Antibody Fv variants against a VOC family protein

A glutamate on a helix sits at the center of this site, with all three heavy-chain CDRs of the starting antibody reaching toward it. The target is a VOC family protein from Gammaproteobacteria. All structures here are modeled, and the binding effects estimated from them have not been tested in the lab.

Target: MSVTSGVQHIGLSVSNLEESAEFFIKVLGWEEIKRREDYPAIFVKDDALTITLWKTQTEEPVKFDRKLNIGLHHLALRVKSKEALFQLVDVLKANKIEIEFEPTLIREGPSMHMMCYEPSGIRIEFYYPG

Starting Fv: VH: QVQLQESGPGLVKPSETLSLTCTVSGFSPHPHSDHWVRQAPGKGLEWLGVIYSSRSTTYNTPFTSRLTISVDTSKNQFSLKLSSVTAADTAVYYCARSEDDVIVHWGQGTLVTVSS VL: EIVLTQSPDFQSVTPKEKVTITCRASQSVRDDLHWYQQKPDQSPKLLIKHASELVSGIPSRFSGSGSGTDFTLTINSLEAEDAATYYCQQDEYVLLTFGQGTKLEIK

Modelled complex:
């Protein structure tokens, strides 16, 4: 039996704090629950997960690079339906979010996914498990 | 609240194209997809295919070469075209709307007869 | 293709009795199994979604159970208006399928 029970929250370092927060809030419909002015940081949540967004502390941050940087390869967010997954295509395009690939089957399915980059360049997957 | 209404010819000649339109009225905030389902006289329900808001489509295997589902957002309509019909395509055709991956709204159905 | 096999195909039933209809999937559909009622000359109506969630406005005498491959629709005290054909339907996979239907008639 594991001593942990899921994820409490995920902290992300972001170069474009307000734009990254707007991605979660306006594009994905998440709720802003807290701000810290001193770091600065913005905390957002959906019905299952809290993400804490922390502004990078330099004007020249190291860019997100899943192939070169130790850390996050991507973040996968579960979507509630196939319809929600396909609707995200329209929403992401309307908000000028870079889409890596549109919804497609994982192997023969039934799972489907898509991939994009949020405004600070972090790789985000939307995953429909079936 | 959401309502669907099929329209189109009730009689189609063999080898021609069956064409139906579904008009959608009312509003729901849920992500949705739109479906065509048919029912031959005295038989069960047969799913034909779906169109998503992105206009991606999926068709049931027997229909992949003959079926086209399309949408006209300016008229709140989606359409069915089934080419090269035979008597086996005689059925009541339903349009339907799925919300959160569950078909929850059905049109009243329209009978299409394929006959000379 | 996921085949849904319903049992029985037909049942003549007496009001007030308990009626059970089964649906067996050829592969697991988890809980993505839904039940529809179709009265003569009417469109299908959703009764149960996700195996066991009763839809708002459907009488509480209807219930659903099961997961994976074996599912059951139960009518605990049959009423005359329940005479209809009942279909299970899965959407776990990309291609949606319906069961062949179970027709209930009143004795």
């Amino acid at each position: 039996m594991s001593v942990t029970s899921g994820v409490q929250h995920i902290g992300l370092s972001v170069s474009n704090l307000e734009e990254s927060a707007e991605f979660f809030i306006k594009v994905l419909g998440w709720e802003e629950i807290k701000r810290r002015e001193d770091y600065p940081a913005i905390f957002v949540k959906d019905d299952a997960l809290t993400i804490t967004l922390w502004k990078t502390q330099t004007e020249e941050p190291v860019k997100f690079d899943r192939k070169l940087n130790i850390g996050l390869h991507h973040l996968a967010l579960r979507v509630k339906s196939k319809e929600a997954l396909f609707q995200l295509v329209d929403v992401l395009k309307a908000n000028k979010i870079e889409i890596e690939f549109e919804p497609t089957l994982i192997r023969e399915g039934p799972s489907m996914h898509m991939m994009c980059y949020e405004p600070s360049g972090i790789r985000i997957e939307f995953y429909y498990p079936g | 609240q959401v309502q669907l209404q099929e329209s189109g010819p009730g009689l189609v000649k063999p080898s021609e194209t069956l064409s139906l339109t579904c008009t959608v009225s009312g509003f729901s905030p849920h992500p949705h997809s739109d479906h065509w389902v048919r029912q031959a006289p005295g038989k069960g329900l047969e799913w034909l295919g779906v169109i998503y808001s992105s206009r991606s489509t999926t068709y049931n295997t027997p229909f992949t070469s003959r079926l086209t589902i399309s949408v006209d957002t300016s008229k709140n309509q989606f359409s069915l075209k089934l080419s090269s019909v035979t008597a086996a395509d005689t059925a009541v055709y339903y349009c339907a709307r799925s919300e959160d991956d569950v078909i929850v709204h059905w049109g009243q159905g329209t009978l299409v007869t394929v006959s000379s | 293709e996921i085949v849904l096999t319903q049992s029985p195909d037909f049942q003549s039933v007496t009001p007030k009795e308990k009626v059970t209809i089964t649906c067996r999937a050829s592969q697991s559909v988890r809980d993505d199994l839904h039940w529809y009622q179709q009265k003569p000359d009417q469109s299908p109506k959703l009764l149960i979604k996700h195996a066991s969630e009763l839809v708002s406005g459907i009488p509480s005498r209807f219930s659903g159970s099961g997961s994976g491959t074996d599912f059951t629709l139960t009518i605990n005290s049959l009423e005359a208006e329940d005479a209809a054909t009942y279909y299970c339907q899965q959407d776990e996979y990309v291609l949606l399928t319906f069961g062949q239907g179970t027709k209930l008639e009143i004795k």

Numbering runs sequentially along each chain, not by an antibody scheme. Binder residues are marked heavy or light.

That glutamate is target E83, in a helical stretch that also presents K82, F86 and D90. At the start it hydrogen-bonds with heavy S33, heavy S98 and the backbone of heavy D100 and D101, while heavy Y52 lies across target K82, E83 and F86. The light chain meets nearby loops around target P110 and G130. The variants form a ranked series, each made from the running best and compared with it.

Step 1. Heavy H35E, S53H and D101R, one in each heavy CDR, are together predicted to be harmful. The variant cannot be placed reliably, so its contacts are unknown. Previously, heavy S53 hydrogen-bonded to target D90, and heavy D101 nestled against target S81 and K82. An arginine beside that lysine is a plausible problem, but the three edits cannot be separated. The start remains the running best.

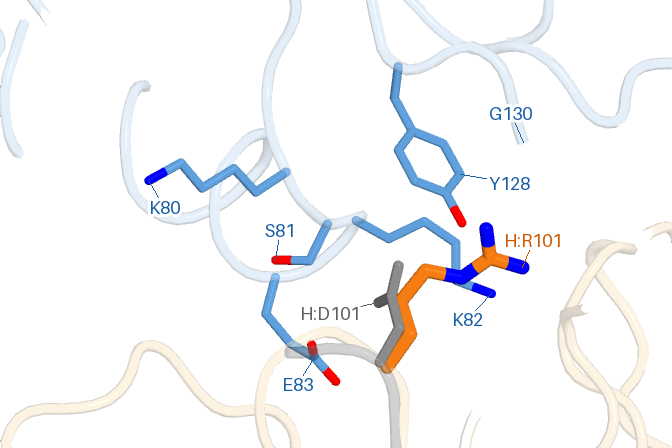
Heavy D101R laid onto the earlier pose near target K82, E83 and Y128, with the old side chain gray, the new one orange and target residues blue. Dashes in these pictures mark polar contacts in a single prediction; only those that persist from model to model count as bonds in the text.

Step 2. Light E92L, in CDR-L3, is predicted to bind better. Both side chains rest on target P110 and G130, but leucine probably suits a proline ring and a glycine better than a carboxylate does. Elsewhere, heavy D101 gains a salt bridge to target K82, and light V94 leaves target L105. The edit is carried forward.

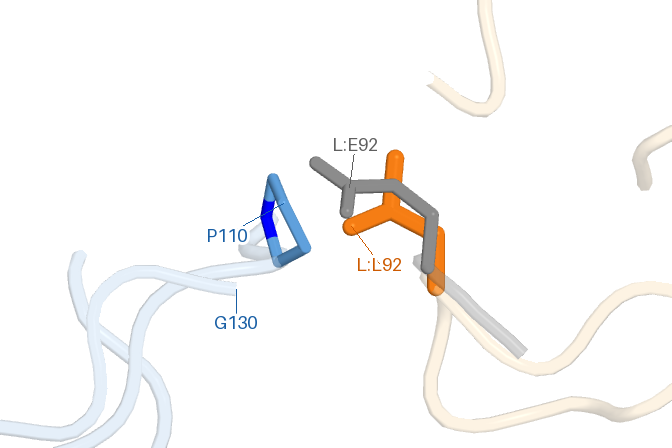
Light E92L beside target P110 and G130.

Step 3. With heavy S54K in CDR-H2, predicted binding is worse. The serine fits against target F86 and V89, whereas the lysine finds no lasting partner. Heavy R55 also ends up near target K93, so lost packing and repulsion between positive charges may both contribute. The serine stays.

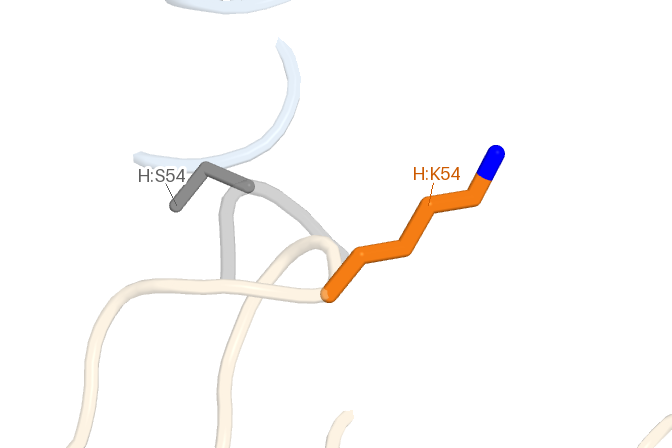
Heavy S54K, with the old binder laid onto the new pose and no target residue close enough to draw.

Step 4. Heavy D100N in CDR-H3 and light D32H in CDR-L1 are predicted to be helpful as a pair. Heavy N100 keeps the backbone hydrogen bond to target E83, and light H32 settles against target G130, which the aspartate only grazed. Heavy S33 adds a backbone bond to target E83, while heavy D101 loses its bond to target Y128. Less negative charge near the glutamate could explain the gain, as could the new packing. Both edits are kept.

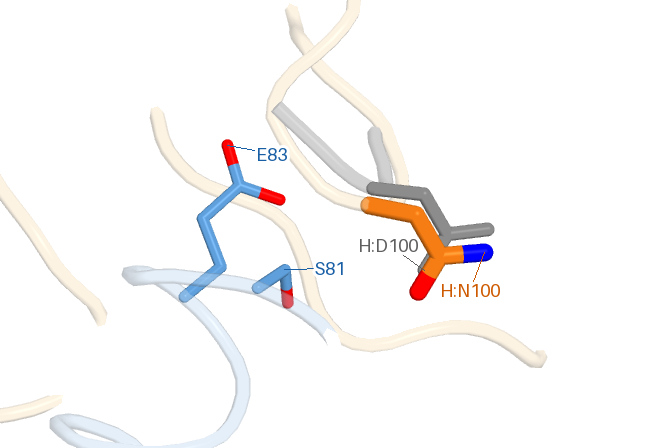
Heavy D100N with target S81 and E83.

Step 5. Heavy D101S, in CDR-H3, is predicted to be harmful. Serine hydrogen-bonds to target E83 and removes the like-charge pairing there, but gives up the salt bridge to target K82 and the packing on S81 and K82. Backbone bonds from heavy S33 and N100 to the glutamate go too. The aspartate apparently earns more than its repulsion costs, and it stays.

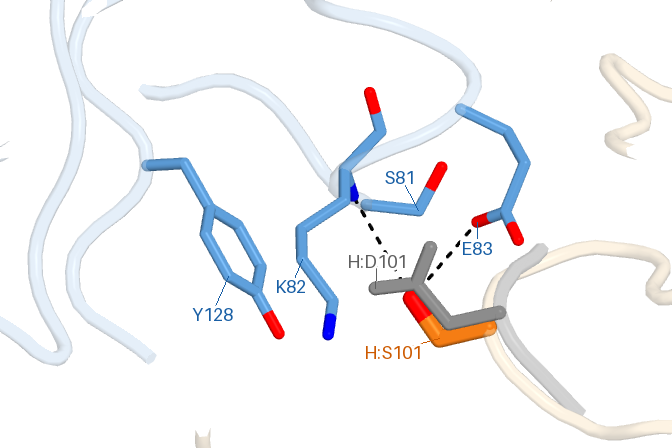
Heavy D101S among target S81, K82, E83 and Y128.

Step 6. Pairing heavy H32N in CDR-H1 with light L92D in CDR-L3 gives worse predicted binding. Heavy position 32 only brushes target E83 either way. Light D92 still meets target G130 but loses P110, which fits the preference for a nonpolar side chain suggested by step 2, though the heavy edit may contribute. Neither is kept.

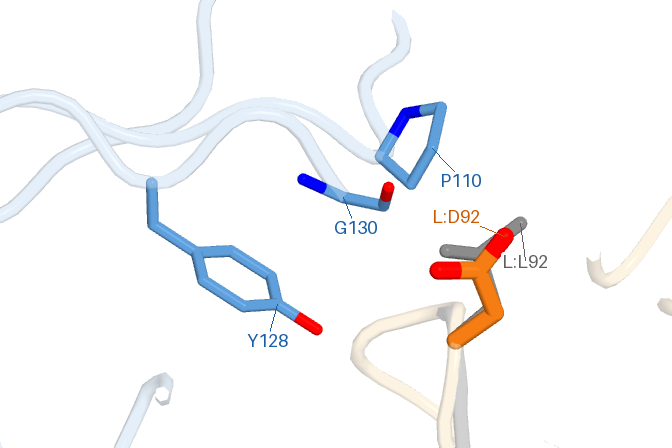
Light L92D near target P110, Y128 and G130.

Step 7. Heavy P31H in CDR-H1 plus heavy S54R in CDR-H2 is predicted to bind far worse. No dependable arrangement of the complex emerges. In the running best, heavy P31 sits against target E83, A84 and Q87, and heavy S54 against target F86. Larger side chains may not fit so close to the helix, but either edit could be responsible, and both are dropped.

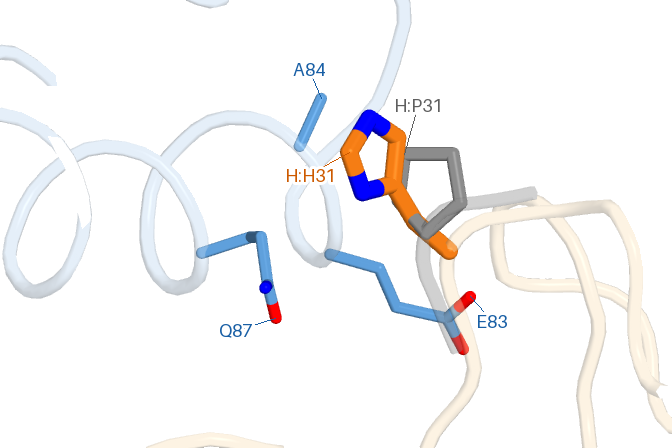
Heavy P31H with target E83, A84 and Q87.

Step 8. Heavy T58F in CDR-H2 and light R30K in CDR-L1 are together predicted to be helpful. The threonine had no consistent contact, while the phenylalanine reaches target F86. Light K30 keeps the packing and hydrogen bond at target G130 but drops the bond to the P129 backbone, and light V94 now touches target K82. The new aromatic pairing is the likelier source of the gain, though it is not isolated. Both edits join the running best.

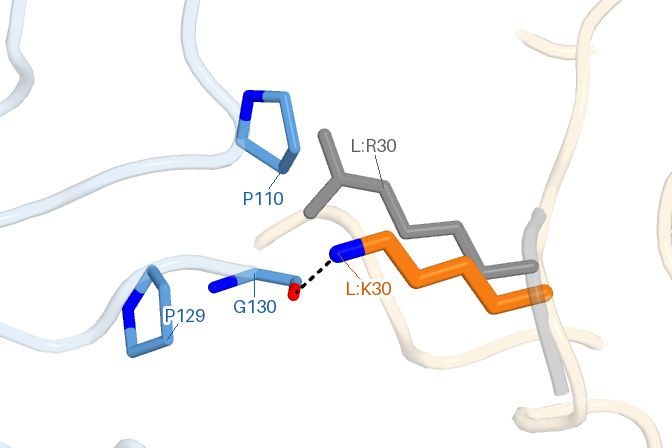
Light R30K beside target P110, P129 and G130.

Step 9. Heavy Y52F and F58V in CDR-H2, with heavy V104E in CDR-H3, are predicted to be harmless, leaving binding about the same. Heavy F52 covers target K82, E83 and F86 as the tyrosine did, suggesting the hydroxyl is dispensable. Heavy position 104 stays off the target. Heavy V58 and S54 both lose target F86, and the contacts do not explain why that carries no net cost. The running best is unchanged.

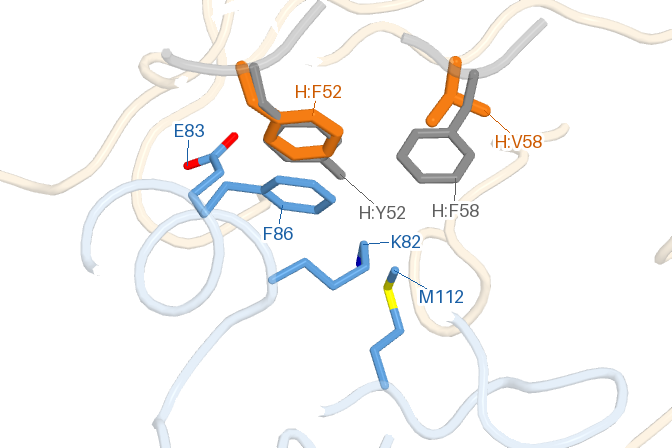
Heavy Y52F and F58V around target K82, E83, F86 and M112.

Step 10. Heavy D101L, in CDR-H3, is predicted to be very harmful. The variant has no trustworthy docked position. Leucine is close to aspartate in shape but cannot form a salt bridge with target K82, and it is probably a poor match for such polar surroundings. The aspartate is retained.

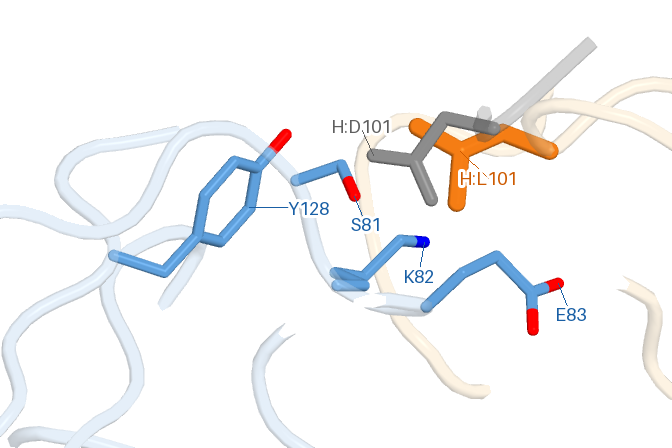
Heavy D101L with target S81, K82, E83 and Y128.

Step 11. For light V94M in CDR-L3, the prediction is worse binding. Valine touches target K82, and methionine extends that to F86 and M112. However, heavy D101 loses its bond to the target E83 backbone, light L92 its backbone bond to target Y128, and light Y93 its contact with target G109. The longer side chain may gain its packing by nudging its neighbors out of place. Valine stays.

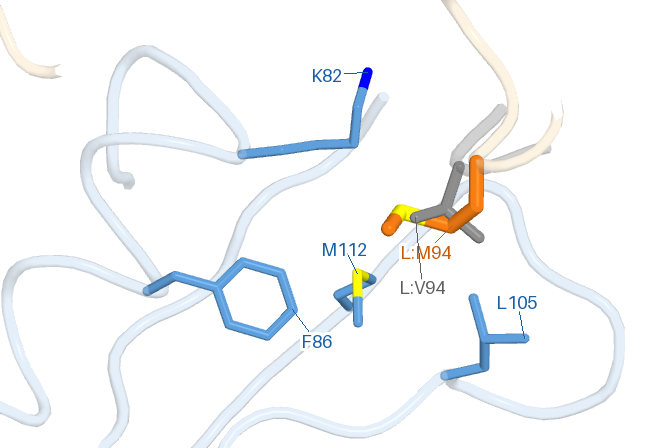
Light V94M among target K82, F86, L105 and M112.

Step 12. Heavy P31Y, S53R and D101Y, spread over the three heavy CDRs, are predicted to bind far worse. The binder shifts, and none of the new side chains holds on to the target. Gone are the proline's fit on the helix, the bond to target D90 and the salt bridge to target K82, and heavy S33 also lets go of target E83. The combined bulk probably prevents a close approach. All three edits are discarded.

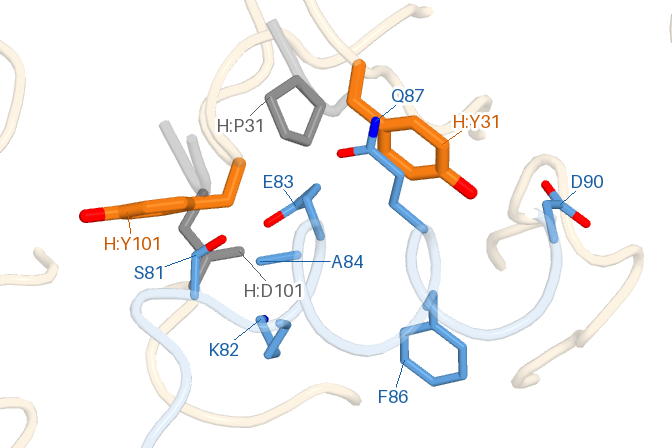
Heavy D101Y and P31Y with target residues including K82, E83, A84 and Q87.

Step 13. Heavy H32S and S33A in CDR-H1, with heavy F58Y in CDR-H2, are predicted to bind better. Heavy position 32 remains marginal, heavy A33 touches target E83 without the serine's hydrogen bonds, and heavy Y58 stays on target F86 while heavy S54 slips off it. These contacts offer no clear reason for the gain. All three edits are carried forward.

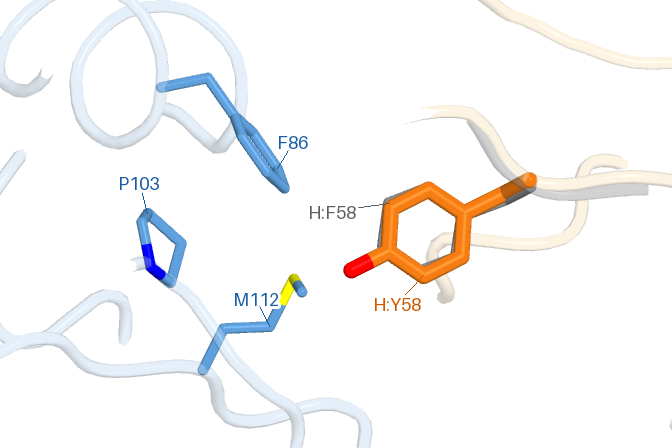
Heavy F58Y near target F86, P103 and M112.

Step 14. Heavy S98N, in CDR-H3, is predicted to be harmful. The serine hydrogen-bonds to target E83, but the asparagine hardly engages it. Heavy P31 and A33 also lose contact with that glutamate, and the proline with target A84. The space seems sized for a small hydroxyl side chain, and serine remains.

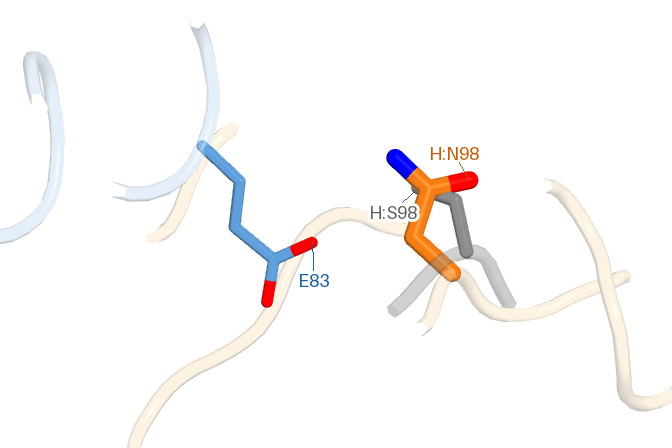
Heavy S98N beside target E83.

Step 15. Combining heavy A33I in CDR-H1 with heavy Y58R in CDR-H2 makes predicted binding far worse. Isoleucine still meets target E83, and arginine lies on target F86 while bonding to the P103 backbone. Heavy H30 gains a bond to target E83, but heavy S98 and Y52 lose their hold on it, and heavy P31 leaves target A84. Crowding by isoleucine is a reasonable guess, although the arginine may share the blame. Neither edit is kept.

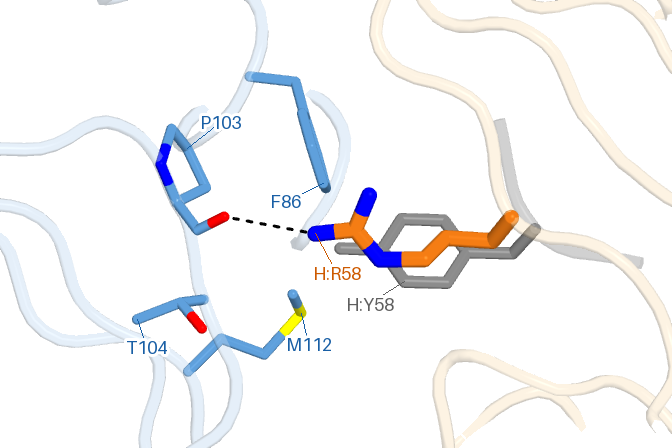
Heavy Y58R with target F86, P103, T104 and M112.

Step 16. Heavy S32N and A33S, both in CDR-H1, are predicted to be harmless, with no real change. Heavy position 32 still only skims target E83, while heavy S33 restores its hydrogen bonds to it. Those bonds may merely repay the cost of displacing water. The running best stands.

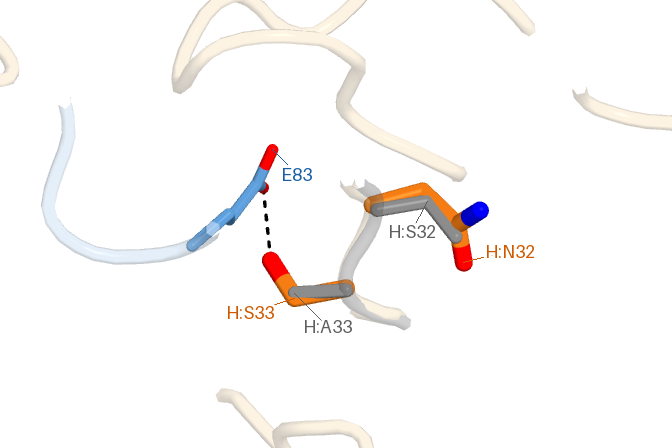
Heavy A33S and S32N next to target E83.

Step 17. Light K30G in CDR-L1 and light L92G in CDR-L3 are predicted to bind worse. Light G30 no longer reaches target G130, and light G92 keeps its backbone bond to target Y128 but cannot cover P110 and G130. A new bond from light H32 to the target G130 backbone apparently does not compensate, and the glycines may also loosen both loops. The edits are dropped.

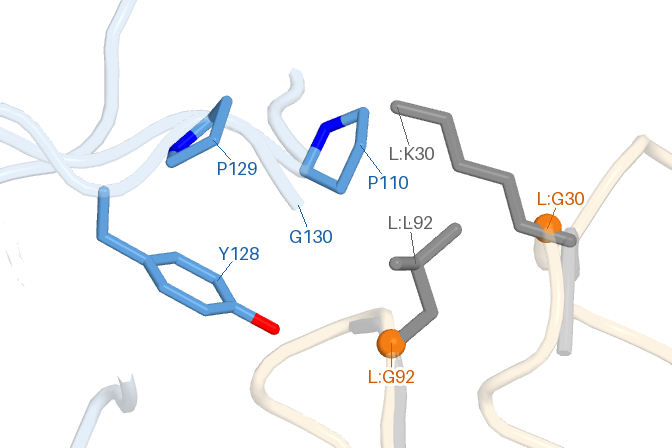
Light L92G and K30G near target P110, Y128, P129 and G130.

The best design overall is the one from step 13, predicted to bind far better than the start, with a confidently modeled interface. It carries heavy H32S, S33A, T58Y and D100N, and light R30K, D32H and E92L.

Final Fv: VH: QVQLQESGPGLVKPSETLSLTCTVSGFSPHPSADHWVRQAPGKGLEWLGVIYSSRSTYYNTPFTSRLTISVDTSKNQFSLKLSSVTAADTAVYYCARSENDVIVHWGQGTLVTVSS VL: EIVLTQSPDFQSVTPKEKVTITCRASQSVKDHLHWYQQKPDQSPKLLIKHASELVSGIPSRFSGSGSGTDFTLTINSLEAEDAATYYCQQDLYVLLTFGQGTKLEIK

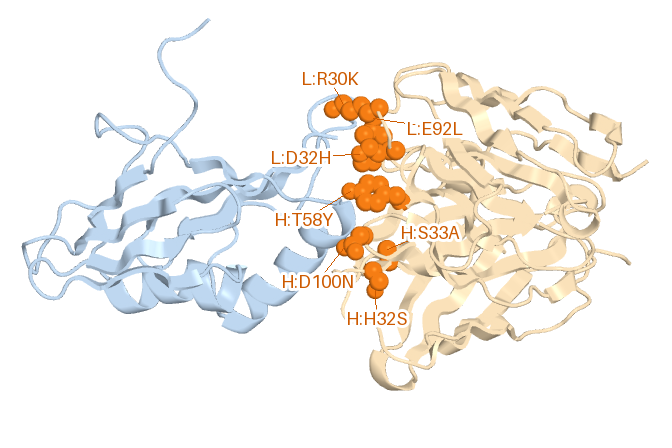
The whole final complex, with the target pale blue, the binder pale orange and side chains that differ from the start as orange spheres.

Above all, the predictions favor a close fit around target K82 and E83. Heavy 101 does best as aspartate, which pairs with the lysine and bonds to the target backbone, and heavy 98 prefers serine to asparagine. Compact residues accompany them in the better designs: proline at heavy 31, alanine or serine at heavy 33, and serine at heavy 53 and 54 farther along the helix. Neutral residues at heavy 100 and light 32 are favored as a pair.

Around target F86, either tyrosine or phenylalanine serves at heavy 52. An aromatic at heavy 58 features in the better designs, though valine is tolerated in one combination. On the light chain, the predictions favor leucine at 92 against target P110, valine over methionine at 94, and a side chain at 30, such as lysine, that reaches the target G130 backbone.

The things to avoid are added bulk against the helix, positive charge at heavy 54, an acid at light 92, and trimming the light-chain contacts to glycine. An extra contact is no guarantee of better predicted binding, especially when it disturbs the network around target K82 and E83.